Scientist: The binder, an antibody Fv, covers a helix end, the following loop and a neighboring strand of a DUF1902 domain-containing protein from Hyphomicrobiales.

The target is: MDTITISAVAFEEEGVWVVQGIEYDICTHAKDPASVPTAFMRAIAENACITQHLGREPLQGIKPAPARFKALFDEAVTQVKPVRDGLGLPHLPIAAMDIRLAEHA

The starting design is: VH: EVQLQQSGAELVRPGASVKLSCKASGYTFTSFFIHWVKQTPVHGLEWIGAIYPGSGRTVYNQKFKGKATLTADISSTTAYMELRSLTSEDSAVYFCISFDGPYNIEYWGQGTTLTVSS VL: DIVMTQSPSSLAVSAGEKVTLSCKSSQSLSLGGNGSNNLAWYQQKPGLSPTLLIYWASDRASGVPDRFTGSGSGTDFTLTITSVQAEDLAVYYCKQSLKGYTFGGGTKLEIK

In silico complex, binder last:
């Protein structure tokens, strides 16, 4: 598995922050914007573990997000600082992470 | 090596329009925002807006909506800013900036001086 | 809309001295207690384009000497230059990037 960039867009919906992966259609939520990077990294790690348990490379077979979320990501200029690699997470060859905040989907 | 080459200085009359260019090289043009910034002695640096060349989507500072129009030509890897209905308030140095978000690296053009004079 | 205020407007110091530049935002630039601060510092030498010095309030950009240190959080931010050198003659700007981009008015640093 070559190095990968992991991207997400986060937006508030009904008092909860939705966090939607871009290269991988992985969706989770966070209670506030400060929690977005940790929530997303946990969701990535969980999906990597699931795919490995199924005998795949980490994240193998997970499709990209729907196009509307890619568009929302492309318009978003506000970044959130990524977290360092997580506690006990599987090794992923992540070269860079780009998490952005959007107004609303 | 990443480079942004901006078009040369412009001297224009009030009421005219001008189209400034920013030629990018050394990276995947469609993958980074191109931002535009105005610099004057009175106001310092002001953000005009940004374009994402991969989609053509734009974000504008509200102050510059109606004044500036941002476009990009993928085939020539060139970003453009058109300024309309020029007044002396538009006299400034204009910078384009390519932003590599994942790595937090900024590449600044050399600036284009616009003088609006009657 | 977020207003960025820098102080002082200008100062002159001797080479080798320590300087401290202030930048204040009208709203918190933090996304929580441990959150990122969407604040950057730029250096613009005479006749040149600005260059990025600091991002995330305290992270030094590649190639920036370690005498440049960013600190602060929330609404109050500081750029410290230890042992100022002649080539540090510049205008220094802060910028917020939480809600659009807004630059401070700049601080002009001169070397006596």
């Amino acid at each position: 598995m070559d190095t990968i960039t992991i991207s997400a867009v986060a937006f508030e919906e009904e008092g909860v922050w939705v966090v939607q992966g871009i290269e991988y259609d992985i969706c989770t939520h966070a209670k506030d914007p400060a929690s977005v990077p940790t929530a997303f990294m946990r969701a990535i790690a969980e999906n990597a573990c699931i795919t490995q348990h199924l005998g795949r490379e980490p994240l193998q077979g997970i499709k990209p997000a729907p196009a509307r979320f890619k568009a929302l990501f492309d318009e978003a200029v506000t970044q959130v600082k990524p977290v360092r690699d997580g506690l006990g997470l599987p090794h992923l060859p992540i070269a860079a992470m780009d998490i952005r905040l959007a107004e609303h989907a | 090596e990443v480079q942004l080459q901006q078009s040369g200085a412009e001297l224009v009359r009030p009421g005219a329009s001008v189209k400034l260019s920013c030629k990018a090289s050394g990276y995947t043009f469609t993958s980074f925002f191109i931002h535009w910034v105005k610099q004057t002695p009175v106001h310092g640096l002001e953000w005009i807006g940004a374009i994402y060349p991969g989609s053509g989507r734009t974000v504008y500072n509200q102050k510059f909506k109606g004044k500036a129009t941002l476009t990009a030509d993928i085939s020539s890897t060139t970003a453009y800013m058109e300024l309309r209905s020029l007044t002396s308030e538009d006299s400034a140095v204009y910078f384009c900036i390519s932003f590599d978000g994942p790595y937090n690296i900024e590449y600044w053009g050399q600036g284009t001086t616009l003088t609006v004079s009657s | 809309d977020i207003v960025m205020t820098q102080s002082p407007s200008s100062l002159a110091v001797s080479a080798g001295e320590k300087v401290t530049l202030s930048c204040k935002s009208s709203q918190s630039l933090s996304l929580g207690g441990n959150g990122s601060n969407n604040l950057a510092w730029y250096q613009q030498k005479p006749g040149l384009s600005p260059t990025l010095l600091i991002y995330w309030a305290s992270d030094r950009a590649s190639g920036v000497p370690d005498r440049f240190t960013g600190s602060g959080s929330g609404t109050d931010f500081t750029l410290t230059i230890t042992s100022v050198q002649a080539e540090d003659l510049a205008v220094y700007y802060c910028k917020q990037s939480l809600k659009g981009y807004t630059f401070g008015g700049g601080t002009k640093l001169e070397i006596k």

Colleague: Structures and binding outcomes here all come from computation, not measurement. Binder residues are marked HC or LC, for heavy or light chain, and numbered sequentially along each.

Scientist: HC S55 only grazes target D74. Does the HC S55D mutant bind more tightly?

Colleague: No, predicted binding is far weaker, and no reliable docking emerges. Two neighboring carboxylates probably repel each other.

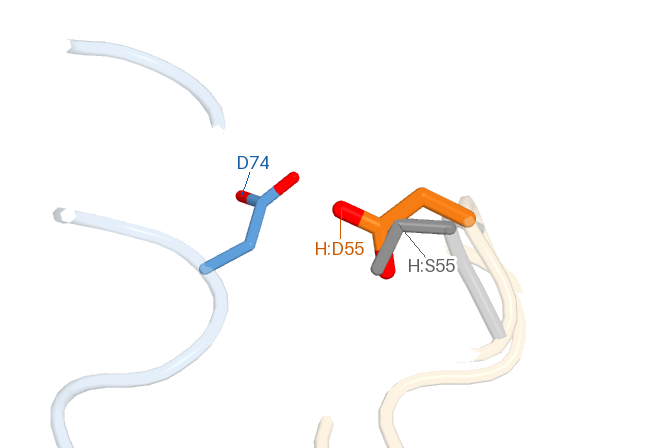
HC S55D overlaid on the parent's pose near target D74, with the old side chain gray, the new one orange and target residues blue. Throughout, dashed lines are the polar contacts of just the one model drawn; the text follows the consensus of the predictions, so the two can differ.

Scientist: HC Y103 rests against target A96. What is the outlook for HC Y103E?

Colleague: Likely impaired relative to the parent. Glutamate finds no lasting contact, and HC P102 shifts from target D98 to A96. An acid may be unwelcome near the strand carrying D98.

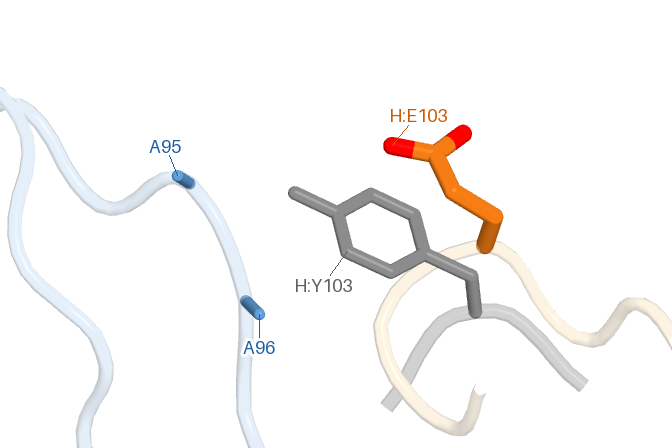
HC Y103E beside target A95 and A96.

Scientist: HC I105 has no stable contact with the target. What would you expect from HC I105K?

Colleague: Stronger binding, probably, so this becomes the parent. Lysine makes no stable contact either, leaving the gain unexplained.

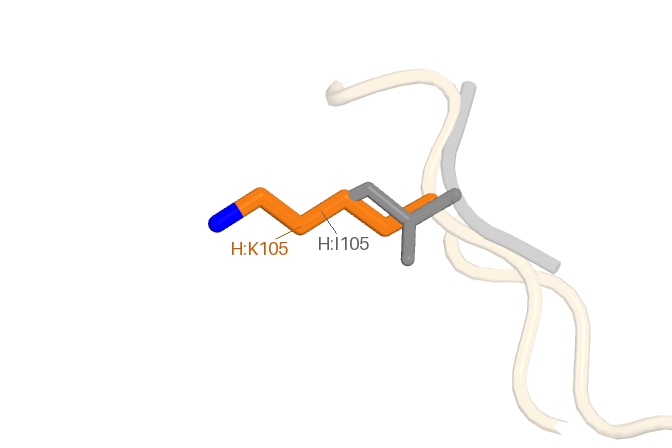
HC I105K, with no target residue close enough to draw.

Scientist: The LC L98 backbone hydrogen-bonds to target T78, and LC Y101 brushes V77. Is binding lower or higher after LC L98F+Y101W?

Colleague: Lower, as modelled. The backbone bond survives, but tryptophan loses touch with target V77, and HC S55 and R57 lose contacts they make with target D74 in this parent. The larger rings may shift the fit.

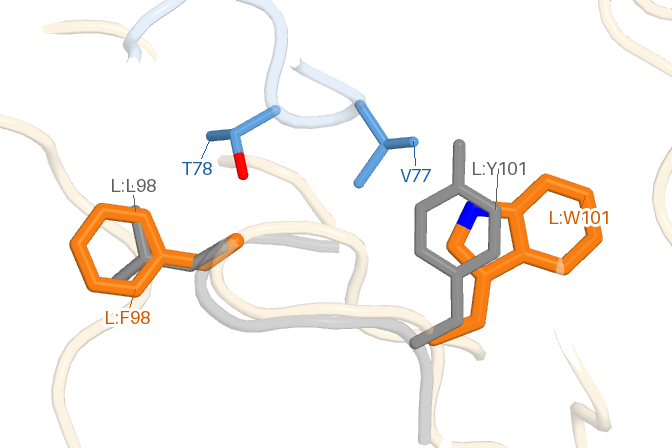
LC L98F+Y101W beside target V77 and T78.

Scientist: HC G101 and LC L98 bond through their backbones to target Q79 and T78, respectively. Does HC G101H + LC L98W tighten binding?

Colleague: No, it is predicted to be much weaker. Both bonds persist, histidine adds a hydrogen bond and packing with target Q79, and tryptophan lies against target T78 and L101. Yet HC S55 lets go of target D74, so the added bulk may cost contacts elsewhere.

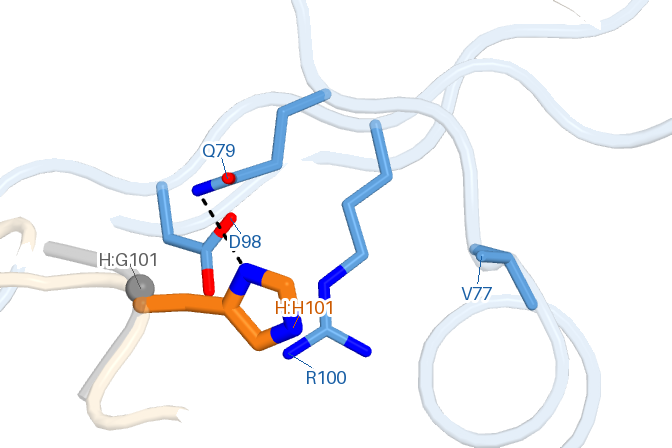
HC G101H among target V77, Q79, D98 and R100.

Scientist: HC S55 bonds to target D74, HC Y103 meets A96, LC S36 leans on K81, and LC Y101 skims V77. How should HC S55G+Y103A + LC S36E+Y101D fare?

Colleague: Likely severely impaired, with no convincing bound arrangement. Removing a hydroxyl and two rings while adding two acids could hurt in several ways that this mutant cannot separate.

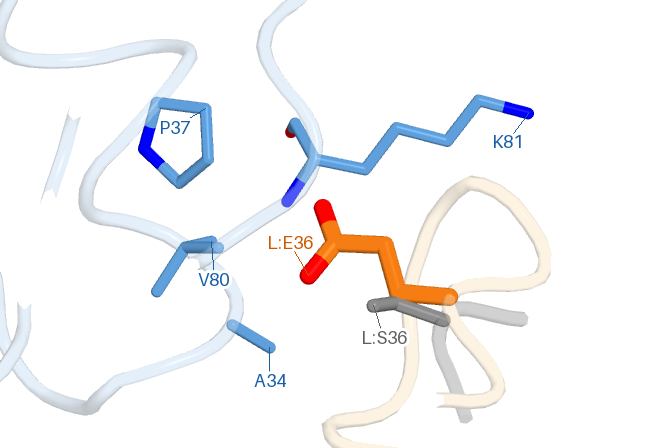
LC S36E near target A34, P37, V80 and K81.

Scientist: What would you expect if only that light touch on target V77 changes, through LC Y101H?

Colleague: Weaker binding, likely. Histidine holds no contact, and the hydrogen bond to target D74 passes from HC S55 to HC Y52. Since tryptophan also loses V77, tyrosine's shape may suit this spot.

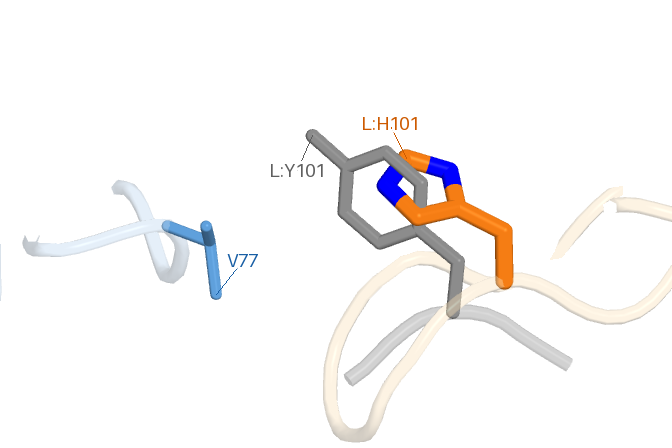
LC Y101H beside target V77.

Scientist: HC F33 covers target D74, A76 and V77, while LC L31 meets target P33, V80 and L101. HC G101 still bonds to Q79, and HC Y103 touches A96. Is binding lower or higher with HC F33Q+G101N+Y103G + LC L31V?

Colleague: Lower, by prediction. Glutamine bonds to the target's D74 backbone and asparagine to its Q79, but glycine gives up A96, valine misses L101, and HC F99 leaves Q79. The new polar contacts may not repay the lost packing.

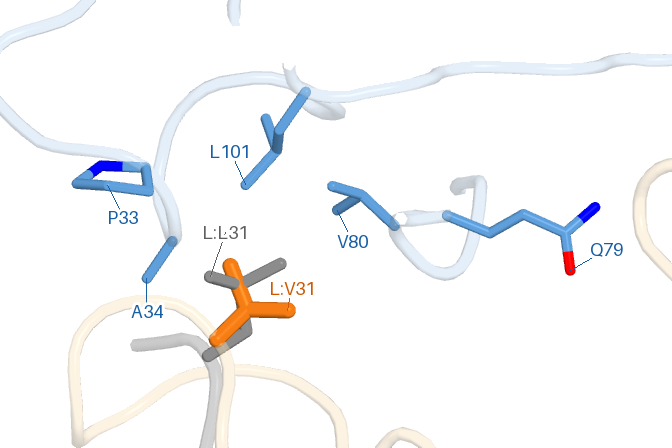
LC L31V near target P33, V80 and L101.

Scientist: Does HC G101D alone, at that backbone bond to target Q79, bind more tightly?

Colleague: No, computed binding is far weaker, without a dependable pose. Aspartate probably crowds the site and brings negative charge near target D98.

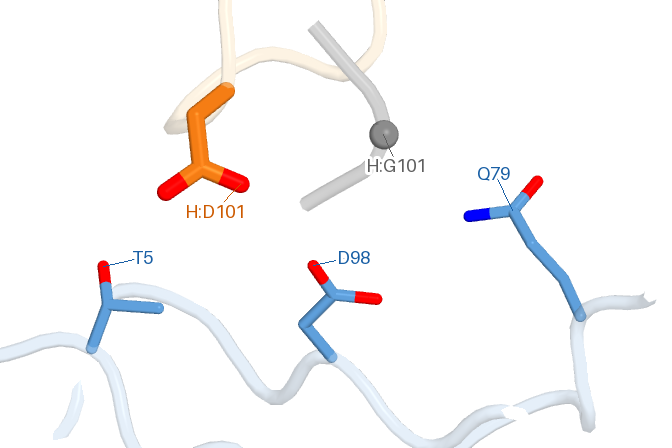
HC G101D overlaid on the parent's pose near target T5, Q79 and D98.

Scientist: HC T58 grazes target E75, HC K105 and E106 lack stable contacts, and LC N38 bonds to the target's Q79 backbone. What is the forecast for HC T58A+K105I+E106A + LC N38Y?

Colleague: Likely greatly impaired. Tyrosine keeps the bond and adds packing on target T78, but HC S55 loses its bond to D74. Undoing the earlier lysine mutation may contribute, though nothing here isolates it.

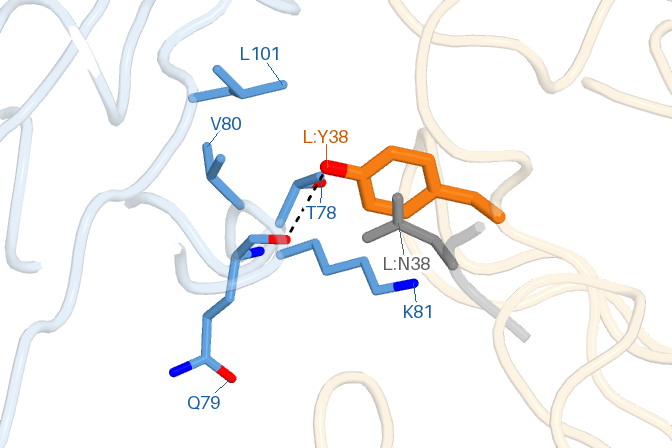
LC N38Y beside target T78, Q79, V80 and K81.

Scientist: HC Y103 sits on target A96, LC G33 brushes A34, and HC S31 and LC L29 have no regular target partner. What would you expect from HC S31D+Y103R + LC L29V+G33N?

Colleague: Probably stronger binding, and all four join the parent. Arginine only skims target A96, asparagine brushes A34, and the other two remain unengaged, so contacts explain little. Arginine might complement the charge of target D98, but cannot be credited alone.

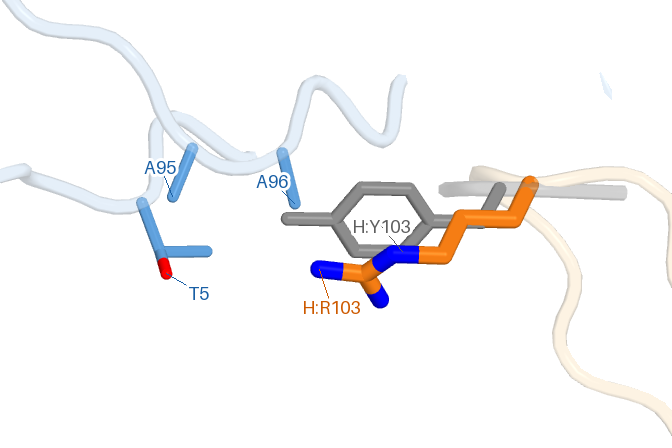
HC Y103R near target T5, A95 and A96.

Scientist: HC F33 lies against target D74, A76 and V77, and LC G35 just reaches A34. Is binding lower or higher after HC F33A + LC G35K?

Colleague: Higher in the prediction, so both carry forward. Alanine loses the ring's contacts and lysine only grazes target K81. However, HC Y52 gains a hydrogen bond to target R100, HC P102 reaches T5, and HC V59 replaces HC H35 against V77. Removing the ring may let the heavy chain settle differently, though either mutation could be responsible.

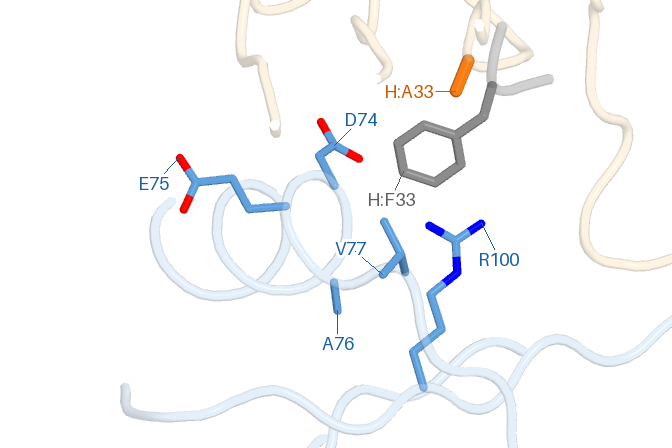
HC F33A near target D74, A76, V77 and R100.

Scientist: LC G32 skims target A34, and LC S36 bonds to the K81 backbone. Does LC G32Q+S36Y bind more tightly than this parent?

Colleague: No, it is expected to bind far more weakly, and no credible complex forms. This light-chain loop may lack room for one or both larger side chains.

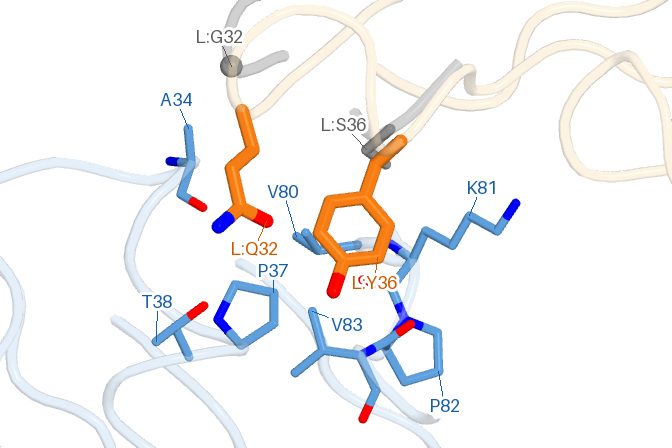
LC G32Q+S36Y overlaid on the parent's pose near target A34, V80, K81 and P82.

Scientist: LC L31 now rests on target V80. What is the expected outcome of LC L31W?

Colleague: Likely comparable, so the parent keeps leucine. Tryptophan spreads across target W17, P33, V36, V80 and L101, while the HC R57 salt bridge moves from target E75 to D74. This nonpolar patch seems to accept a large ring without rewarding it.

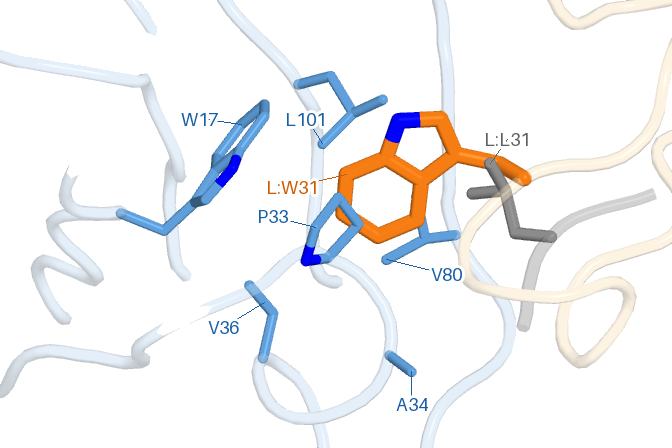
LC L31W among target W17, P33, V36, V80 and L101.

Scientist: HC G101 bonds to target Q79, and LC S36 to the K81 backbone. What would you expect from HC G101R + LC S36D?

Colleague: Much weaker binding, likely. Both original bonds disappear. Arginine bonds to the target's A76 backbone but presses against Q79 and positively charged R100, while aspartate merely rests against K81. Repulsion and the missing bonds plausibly combine.

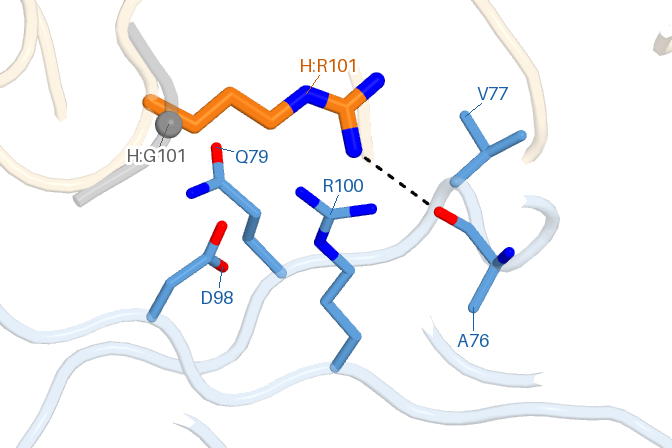
HC G101R near target A76, Q79, D98 and R100.

Scientist: Which design comes out best overall?

Colleague: The one carrying HC S31D+F33A+Y103R+I105K + LC L29V+G33N+G35K. It is predicted to bind far better than the start, with a confidently modelled interface.

Its sequence is: VH: EVQLQQSGAELVRPGASVKLSCKASGYTFTDFAIHWVKQTPVHGLEWIGAIYPGSGRTVYNQKFKGKATLTADISSTTAYMELRSLTSEDSAVYFCISFDGPRNKEYWGQGTTLTVSS VL: DIVMTQSPSSLAVSAGEKVTLSCKSSQSVSLGNNKSNNLAWYQQKPGLSPTLLIYWASDRASGVPDRFTGSGSGTDFTLTITSVQAEDLAVYYCKQSLKGYTFGGGTKLEIK

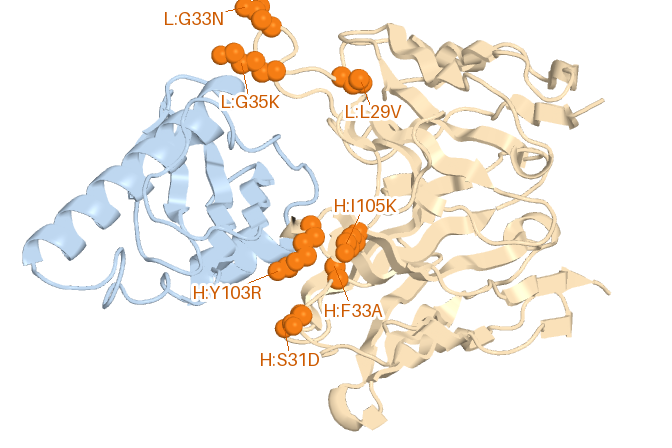
The final complex, with the target pale blue, the binder pale orange and side chains that differ from the start as orange spheres.

Scientist: So what does this target want from a binder?

Colleague: The predictions favor a run of hydrogen bonds along its loop. LC Y101, N38 and S36 bond to the backbone of target V77, Q79 and K81, respectively, while the backbones of LC L98 and HC G101 hold T78 and Q79. Nonpolar side chains surround these bonds: HC W47 and V59 on target V77, HC F99 on Q79, LC L31 on V80, and LC W56 along Q79 to P82.

At the helix, the small hydroxyl side chain of HC S55 suits target D74, with HC Y52 spanning D74 and R100. Salt bridges join HC R57 to target E75 and LC D59 to K81, and HC P102 and R103 cover the strand around A96.

The predictions also favor lysine at HC 105 and, as parts of combined mutations, arginine at HC 103 and alanine at HC 33. They disfavor acids at HC 55, 101 and 103, near target D74 and D98. Keep HC G101, LC S36 and LC Y101, since every mutant replacing them fares worse, though often alongside other changes. Avoid adding bulk merely to collect contacts, because a larger footprint need not improve predicted binding.